# Designing a nanobody against GCN5

The target is a bacterial GCN5 N-acetyltransferase: MGALDQKMEPKITFRRATLEDAKRLLEWRNDPETRRQSINTDEVTWDAHIKWLEKSLANPSRTLLIAMLGEEPVGTVRLDSGEPRSEISWTVAPSARGRGLGTRIVEEALKIFNRPLRARIKPGNPASIKIAERVGFKKDSQGRGITEWIYSP

The starting binder is a nanobody, numbered sequentially: QVQLVESGGGLVQPGGSLRLSCAASGITLSINDVGWYRQAPGKQRELVARSNYLGRTVYADSVKGRFTISRDNDKSTVYLQMNSLKPEDTAVYYCNINLFGRGGEYLRGSWGQGTQVTVSS

Backbone model:
Amino acid sequence: MGALDQKMEPKITFRRATLEDAKRLLEWRNDPETRRQSINTDEVTWDAHIKWLEKSLANPSRTLLIAMLGEEPVGTVRLDSGEPRSEISWTVAPSARGRGLGTRIVEEALKIFNRPLRARIKPGNPASIKIAERVGFKKDSQGRGITEWIYSP
Amino acid sequence: QVQLVESGGGLVQPGGSLRLSCAASGITLSINDVGWYRQAPGKQRELVARSNYLGRTVYADSVKGRFTISRDNDKSTVYLQMNSLKPEDTAVYYCNINLFGRGGEYLRGSWGQGTQVTVSS
């Protein structure tokens, strides 16, 4: 479509996270807004983070990706393979908030992961809830302060 | 382009062995994560075994000690050695690869067409 080549929007891509991302990932995790939206709200120490990252990168059931807008890291997507459903989680970088990128990140990630998927989102995290609704997750259950969302299409 | 072709399935009696192969033409296995999944009739596809690019492995509890995933990067082939087969292992077995490009870009998951394994007395 020739008319669409005039819209210069960088594409969302993903790359494998590595230990070189450790500092960036910790800064994103410890950002106050990210902490408030997480299931575990505590600040994470460097030592705990490095151990977690090393284990995550070695874990064959986990796919940990950095979402990229051109060369700009704008978030993460993580898949934890499981039965009957794998769990997907995502983070939008603080610098990328307010730009509609959360929805784009999750939409692009859903193209690459096997279904069905679940996401577990706190009721007090309206941004992630809106993303889940927009991309087609269906609310499945709630209780104990966590709501499960299912993506099956 | 990228193609995954499974082979080695068939009919076998309980206690028998099979070795599945997945020829992964068009890709460099050493930078990718690989796995075997299976789907029995009326059930969801489930993980059997995975091996990541670092050589770490995980197995479903139902197959631990009986099945072994391996790969030969030079032949671009992923293997599943299946020993002590049981009727509940009957399923279509699928090879899966998380495809990464040079420099670590995640491109997509890729699936083979599957190979039937039937364990029947």
């Amino acid at each position: 479509m020739g008319a669409l080549d005039q819209k210069m929007e960088p594409k969302i891509t993903f790359r494998r996270a590595t230990l070189e991302d450790a500092k960036r990932l910790l800064e994103w995790r410890n950002d106050p807004e990210t902490r408030r939206q997480s299931i575990n709200t505590d600040e994470v120490t460097w030592d705990a983070h490095i151990k977690w990252l090393e284990k995550s990168l070695a874990n064959p059931s986990r796919t940990l990706l950095i979402a990229m807008l051109g060369e700009e890291p704008v978030g993460t997507v993580r898949l934890d393979s499981g039965e009957p459903r794998s769990e997907i989680s995502w983070t939008v970088a603080p610098s990328a908030r307010g730009r509609g990128l959360g929805t784009r990140i999750v939409e692009e990630a859903l193209k690459i992961f096997n279904r069905p998927l679940r996401a577990r989102i706190k009721p007090g995290n309206p941004a992630s809830i809106k993303i889940a609704e927009r991309v087609g997750f269906k609310k499945d259950s709630q209780g104990r302060g966590i709501t499960e969302w299912i993506y099956s299409p | 382009q990228v193609q995954l072709v499974e082979s080695g399935g068939g009919l076998v009696q309980p206690g028998g062995s099979l070795r599945l192969s997945c020829a992964a033409s068009g890709i460099t296995l050493s930078i990718n994560d690989v796995g075997w999944y299976r789907q029995a009739p009326g059930k969801q596809r489930e993980l059997v075994a995975r091996s990541n690019y670092l050589g770490r492995t995980v197995y479903a509890d139902s197959v631990k000690g009986r099945f072994t995933i391996s790969r030969d990067n030079d032949k671009s082939t992923v293997y599943l050695q299946m020993n002590s087969l049981k009727p509940e292992d009957t399923a279509v077995y699928y090879c899966n690869i998380n495809l990464f490009g040079r420099g670590g870009e995640y491109l997509r998951g890729s699936w083979g067409q599957g190979t039937q394994v039937t364990v029947s007395s």

The site spans target strand residues F14 to R16, T63 and L65, the stretch from L57 to S61, and I112 to P116, beside a loop at S81 to R85. The binder's CDR3 pairs with the backbone of target F14 and R16, CDR1 also grips R16, and CDR2 lies against target P60.

All structures and outcomes here are computed predictions, and no affinity has been measured. Each trial modifies the reference, the best design so far.

## Trial 1: N32D, Y106L

Problem: Binder N32 grazes target R16. Binder Y106 bonds to the backbones of target F14 and I112 and packs against both and L65. How do N32D and Y106L affect predicted engagement?

Solution: It is probably weaker. D32 makes no steady contact, and L106 loses target L65 and the I112 hydrogen bond. Either replacement could be responsible.

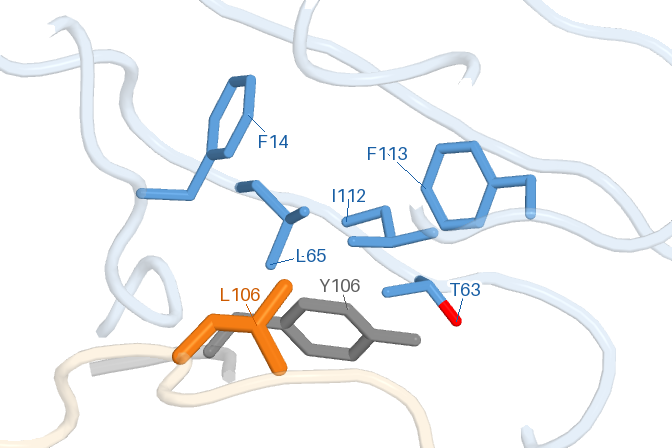
Y106L beside target F14, L65 and I112, with the old side chain gray, the new one orange and the target blue. The close-ups each come from a single predicted structure, whose polar contacts are dashed; a bond that most other predictions lack is treated as absent in the text.

## Trial 2: Y53Q

Problem: Binder Y53, in CDR2, rests against target R16. Is Y53Q predicted to be beneficial, detrimental or neutral?

Solution: Beneficial, and it enters the reference. Q53 keeps the packing and adds a hydrogen bond, probably because its flexible amide suits arginine's donor groups. Binder N98 and G109 also gain bonds to target T63 and I112.

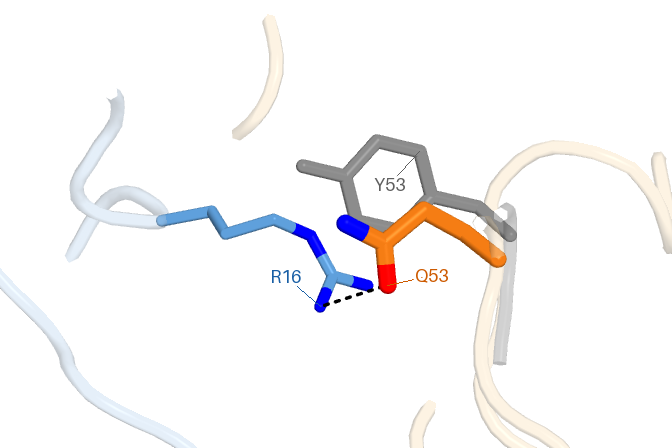
Y53Q beside target R16.

## Trial 3: F100Y, Y106M

Problem: In CDR3, F100 lies against target R16 and L65, while Y106 now covers target F14, L65, I112 and F113. Should F100Y with Y106M help, hurt or be neutral?

Solution: It hurts the prediction badly. Y100 keeps its partners, but M106 misses target F113. Methionine may fill this patch poorly, though the added hydroxyl at 100 could also matter.

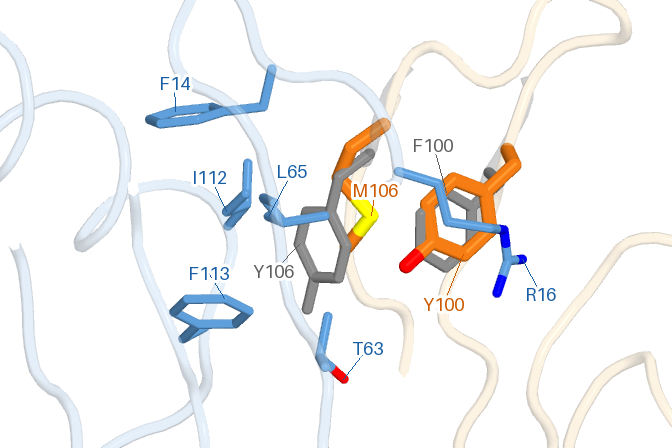
Y106M and F100Y near target F14, R16, L65 and F113.

## Trial 4: R50K, V58A, E105Y, S110N

Problem: Binder R50 and V58 press on target P60, with R50 also bonding to its backbone. Binder E105 contacts target T13, and S110 brushes target N114. After R50K, V58A, E105Y and S110N, how well should the binder bind?

Solution: Probably far less well, with no reliable placement found. Smaller side chains around target P60 may contribute, but none is tested alone.

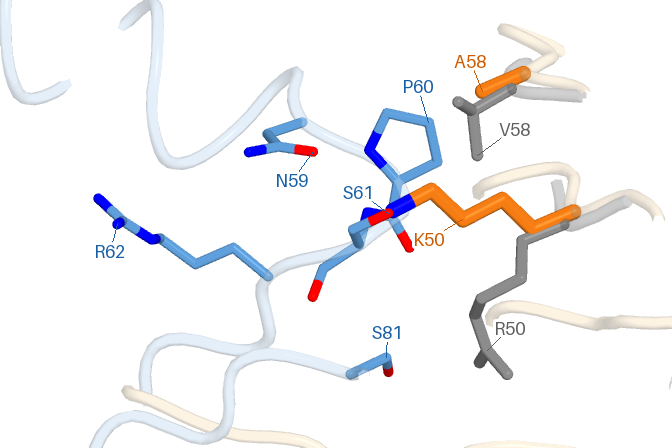
R50K and V58A near target P60, overlaid on the reference pose.

## Trial 5: Y106L

Problem: Binder Y106 spans target F14, L65, I112 and F113. Does Y106L alone undermine the reference's predicted binding?

Solution: Yes, severely. Leucine keeps the backbone pairing and its contacts with target F14 and I112, but misses L65 and F113. In this pose, the ring's reach appears important.

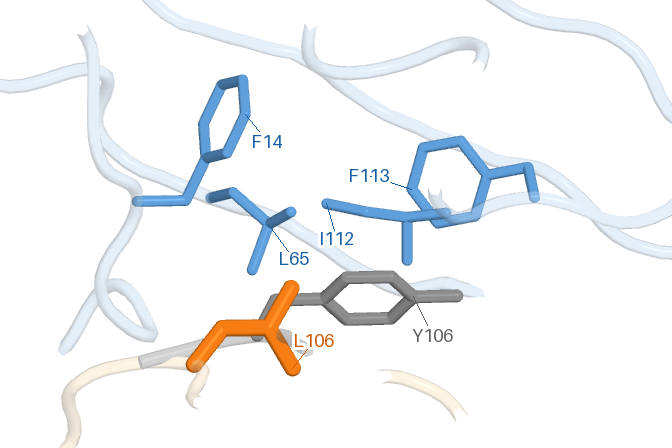
Y106L among target F14, L65, I112 and F113.

## Trial 6: L107K

Problem: Binder L107, in CDR3, only skims target I112. What does L107K do to predicted engagement?

Solution: It is probably much weaker, and the model cannot settle on a pose. So slight a contact does not explain this; leucine may support the loop's shape.

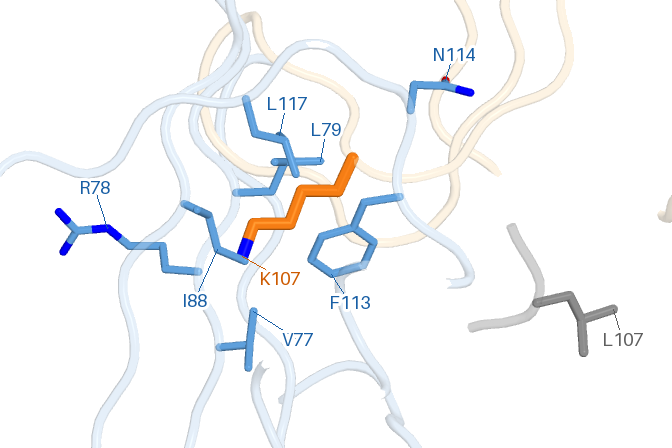
L107K near target F113 and N114, overlaid on the reference pose.

## Trial 7: I31T, D33E, Q53R, G109I

Problem: Target R16 hydrogen-bonds to binder Q53 and the I31 backbone, and forms a salt bridge with binder D33. Binder G109's backbone bonds to target I112 and N114. Which label fits I31T, D33E, Q53R and G109I together: beneficial, detrimental or neutral?

Solution: Strongly detrimental, as modelled. T31 keeps its bond, but E33 loses the salt bridge, R53 brings positive charge beside target R16, and I109 loses its backbone bonds. Several causes are plausible.

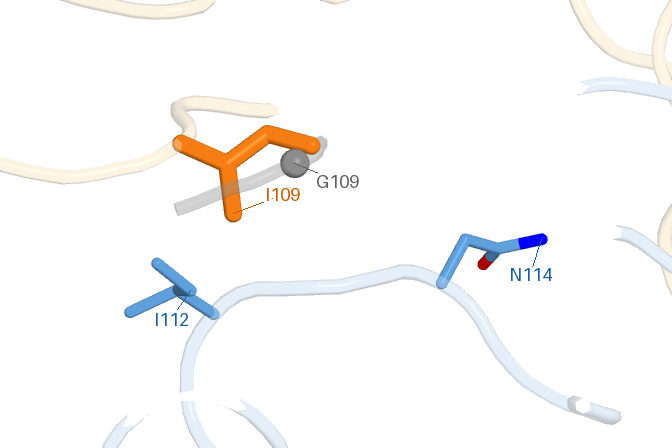
G109I beside target I112 and N114.

## Trial 8: D33T, R50T, N52S, L54H

Problem: Binder D33 pairs with target R16, R50 and N52 bond to the backbone at target P60 and A58, and L54 grazes target L57 and A58. Do D33T, R50T, N52S and L54H help, hurt or leave things level?

Solution: They hurt the prediction greatly, leaving no trustworthy pose. Removing the acid while shortening the CDR2 bonding residues may loosen both anchors.

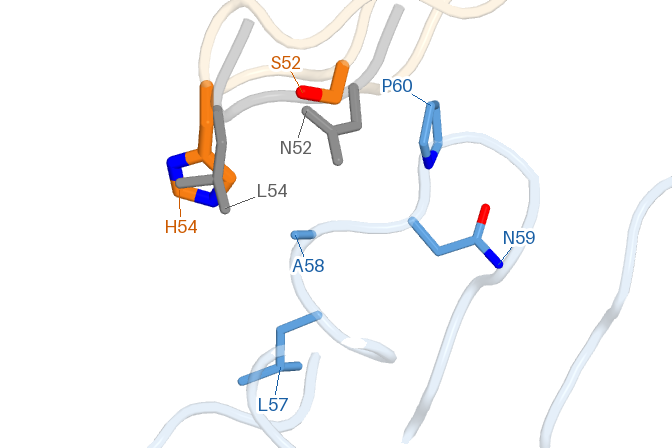
L54H and N52S near target L57 to P60, overlaid on the reference pose.

## Trial 9: L107N

Problem: Binder L107 lightly touches target I112. How well should the binder bind after L107N?

Solution: Probably far less well, with its placement uncertain. Neutral asparagine fares like lysine, suggesting that the loss of leucine matters more than added charge.

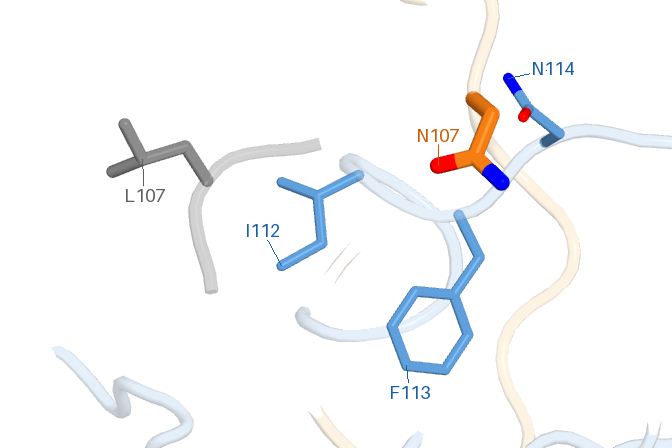
L107N near target I112 to N114, overlaid on the reference pose.

## Trial 10: R56H, L107R

Problem: Binder R56 lies across target A58 and P60, and L107 skims target I112. Do R56H and L107R undermine predicted binding?

Solution: Yes, heavily, and no dependable pose emerges. This fits the other polar replacements at 107, so R56H cannot be judged.

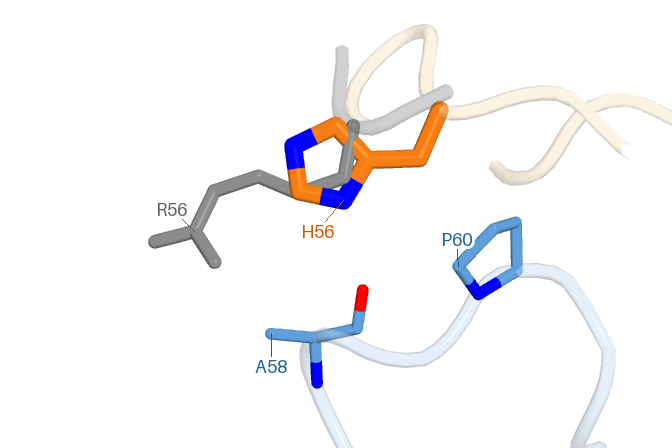
R56H beside target A58 and P60.

## Trial 11: D33E, R50L, L54I, F100Y

Problem: Binder D33 and F100 engage target R16, R50 holds target P60, and L54 brushes target L57 and A58. What follows for predicted engagement from D33E, R50L, L54I and F100Y?

Solution: It is probably much weaker, with no convincing placement. Leucine cannot make R50's side-chain bond, and glutamate may misplace the acid, but neither effect is isolated.

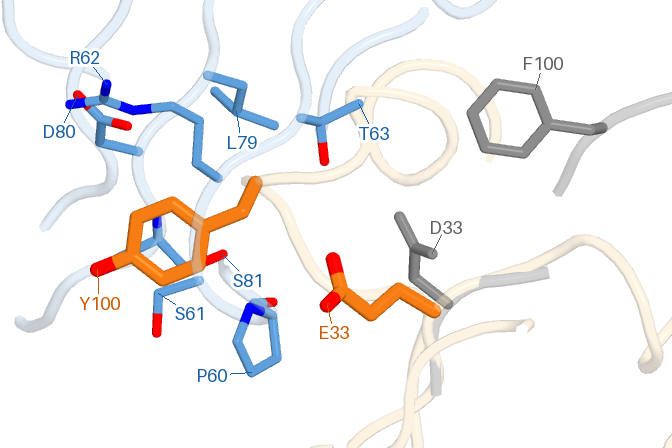
F100Y and D33E near target P60 to T63, overlaid on the reference pose.

## Trial 12: R56E, Y106E, L107R, S110Y

Problem: Binder R56 contacts target A58 and P60, Y106 covers the patch around target F14, and L107 and S110 graze target I112 and N114. Are R56E, Y106E, L107R and S110Y beneficial, detrimental or neutral?

Solution: Strongly detrimental in the prediction. The binder sits differently: Y110 bonds to target K111's backbone, while the other replaced residues make no steady contact. Glutamate probably suits the hydrophobic patch poorly.

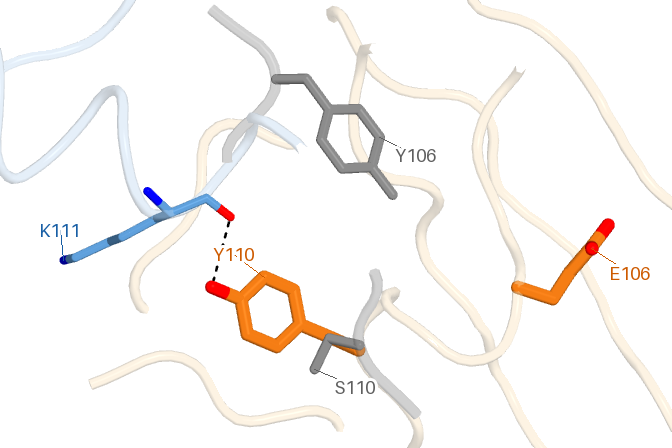
Y106E and S110Y with target K111, the old binder overlaid on the new pose.

## Trial 13: R56G, N98L

Problem: Binder R56 rests on target A58 and P60, and N98, in CDR3, hydrogen-bonds to target T63. Do R56G and N98L help, hurt or make no difference?

Solution: They are predicted to help, and both join the reference. The pose shifts: L98 packs against target I112, G56 barely reaches target P60, and binder Y37 meets target N114. Binder R50 and N52 lose their bonds. New nonpolar packing may compensate, though the credit cannot be divided.

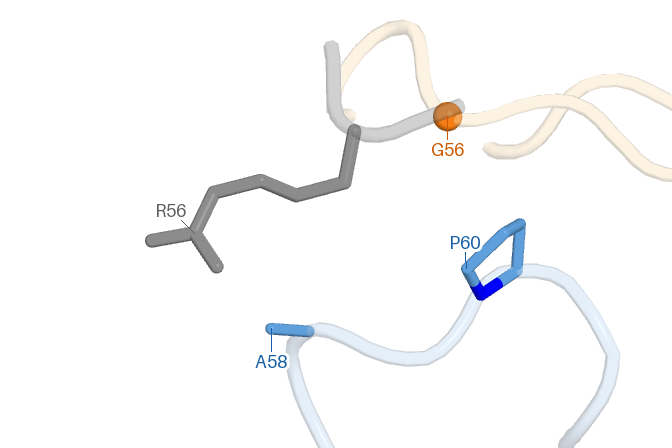
R56G beside target A58 and P60.

## Trial 14: I31L, Y106L, R108G, G109A

Problem: Binder I31's backbone bonds to target R16. Y106 now contacts just target F14 and I112, while R108 and G109 have no steady partners. After I31L, Y106L, R108G and G109A, how well should the binder bind?

Solution: Probably better, and all four are carried forward. L31 and L106 preserve the old contacts, G108 stays free, and A109 packs against target I112. Binder N52 regains its bond, though L98 draws back from target I112. Leucine may now suffice at 106 because tyrosine had already lost its wider reach.

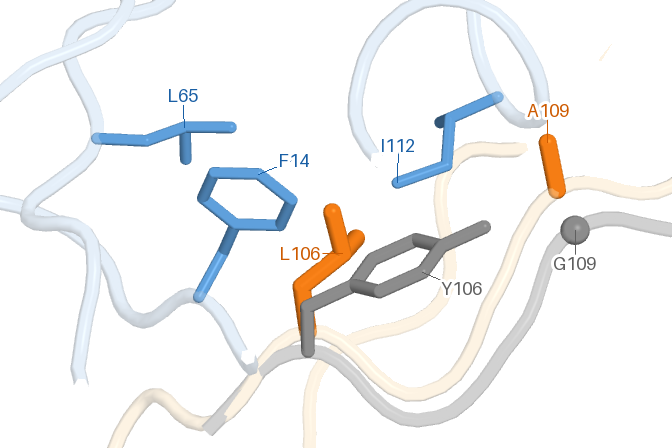
Y106L and G109A near target F14, L65 and I112.

## Trial 15: L98P

Problem: Binder L98 lightly touches target T63, I112 and F113. Does L98P undermine predicted binding?

Solution: Yes, sharply, and the pose becomes unreliable. Proline lacks a backbone NH and may distort the base of CDR3.

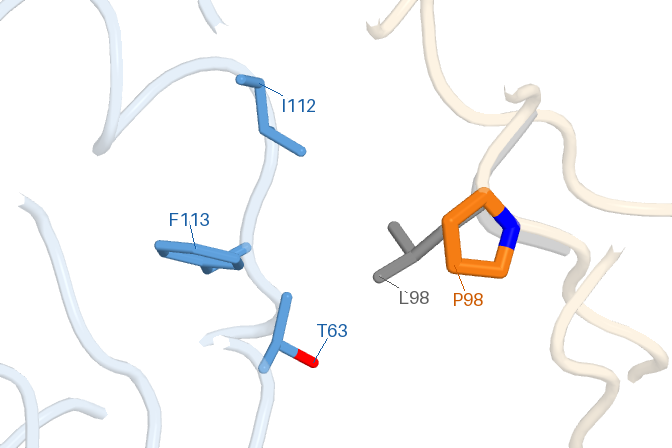
L98P near target T63, I112 and F113.

## Trial 16: L106G, A109K

Problem: Binder L106 packs against target F14 and I112, and A109 also meets I112. How do L106G and A109K change predicted engagement?

Solution: It is probably much weaker, with no settled pose. Glycine removes nonpolar surface, and lysine may crowd target I112; either could be enough.

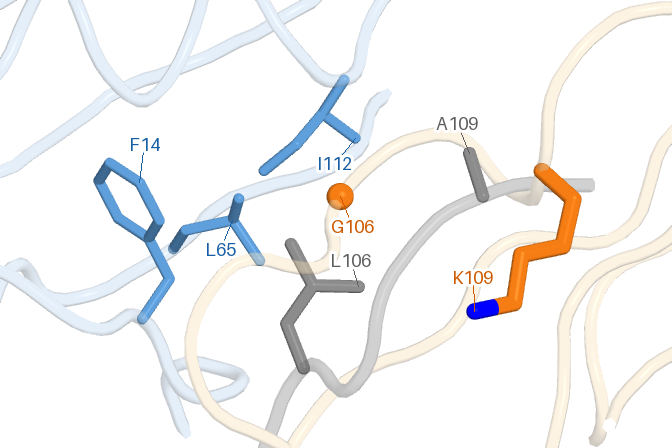
L106G and A109K near target F14, L65 and I112, overlaid on the reference pose.

## Trial 17: V58P

Problem: Binder V58, in CDR2, sits against target P60. Is V58P beneficial, detrimental or neutral?

Solution: Strongly detrimental, as computed. P58 contacts target P60 and S61, but binder N52 loses its bond to target A58. Proline may disturb the strand that positions CDR2.

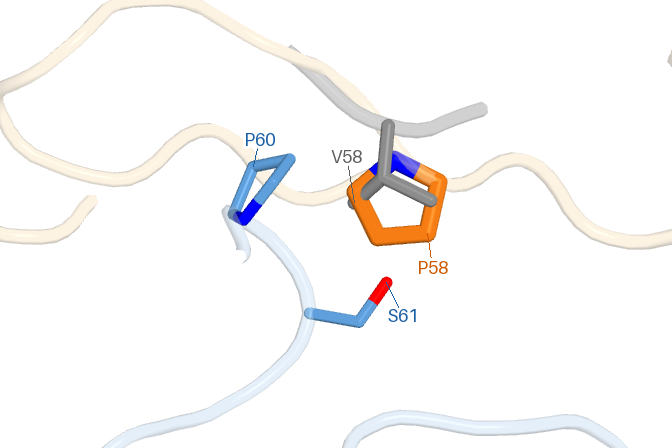
V58P beside target P60 and S61.

## The resulting design

The best design comes from trial 14 and carries I31L, Y53Q, R56G, N98L, Y106L, R108G and G109A. Its interface is confidently modelled, and its predicted binding is far better than the start's.

Its sequence is: QVQLVESGGGLVQPGGSLRLSCAASGITLSLNDVGWYRQAPGKQRELVARSNQLGGTVYADSVKGRFTISRDNDKSTVYLQMNSLKPEDTAVYYCNILLFGRGGELLGASWGQGTQVTVSS

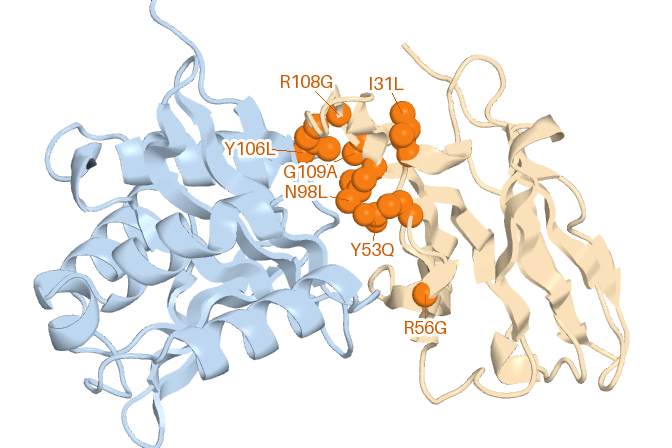
The whole complex, with the target pale blue, the binder pale orange and side chains that differ from the start as orange spheres.

## What this target wants

Around target R16, the predictions favor aspartate at binder 33, glutamine at 53, phenylalanine at 100, and backbone bonds from 31 and 104. At target A58 and P60, they favor keeping binder N52 for hydrogen bonding and V58 for packing.

Target F14 and I112 call for nonpolar partners. Binder 106 needs backbone pairing and a substantial hydrophobic side chain: tyrosine in the earlier pose, with leucine accommodated after the shift. A small alanine fits at 109, and framework Y37 and W111 pack against target N114.

The predictions argue against proline at binder 58 or 98 and polar replacements for L107. Less certainly, since they appear only in combinations, they disfavor positive charge beside target R16, replacing binder D33 or R50, and bulky residues at 109.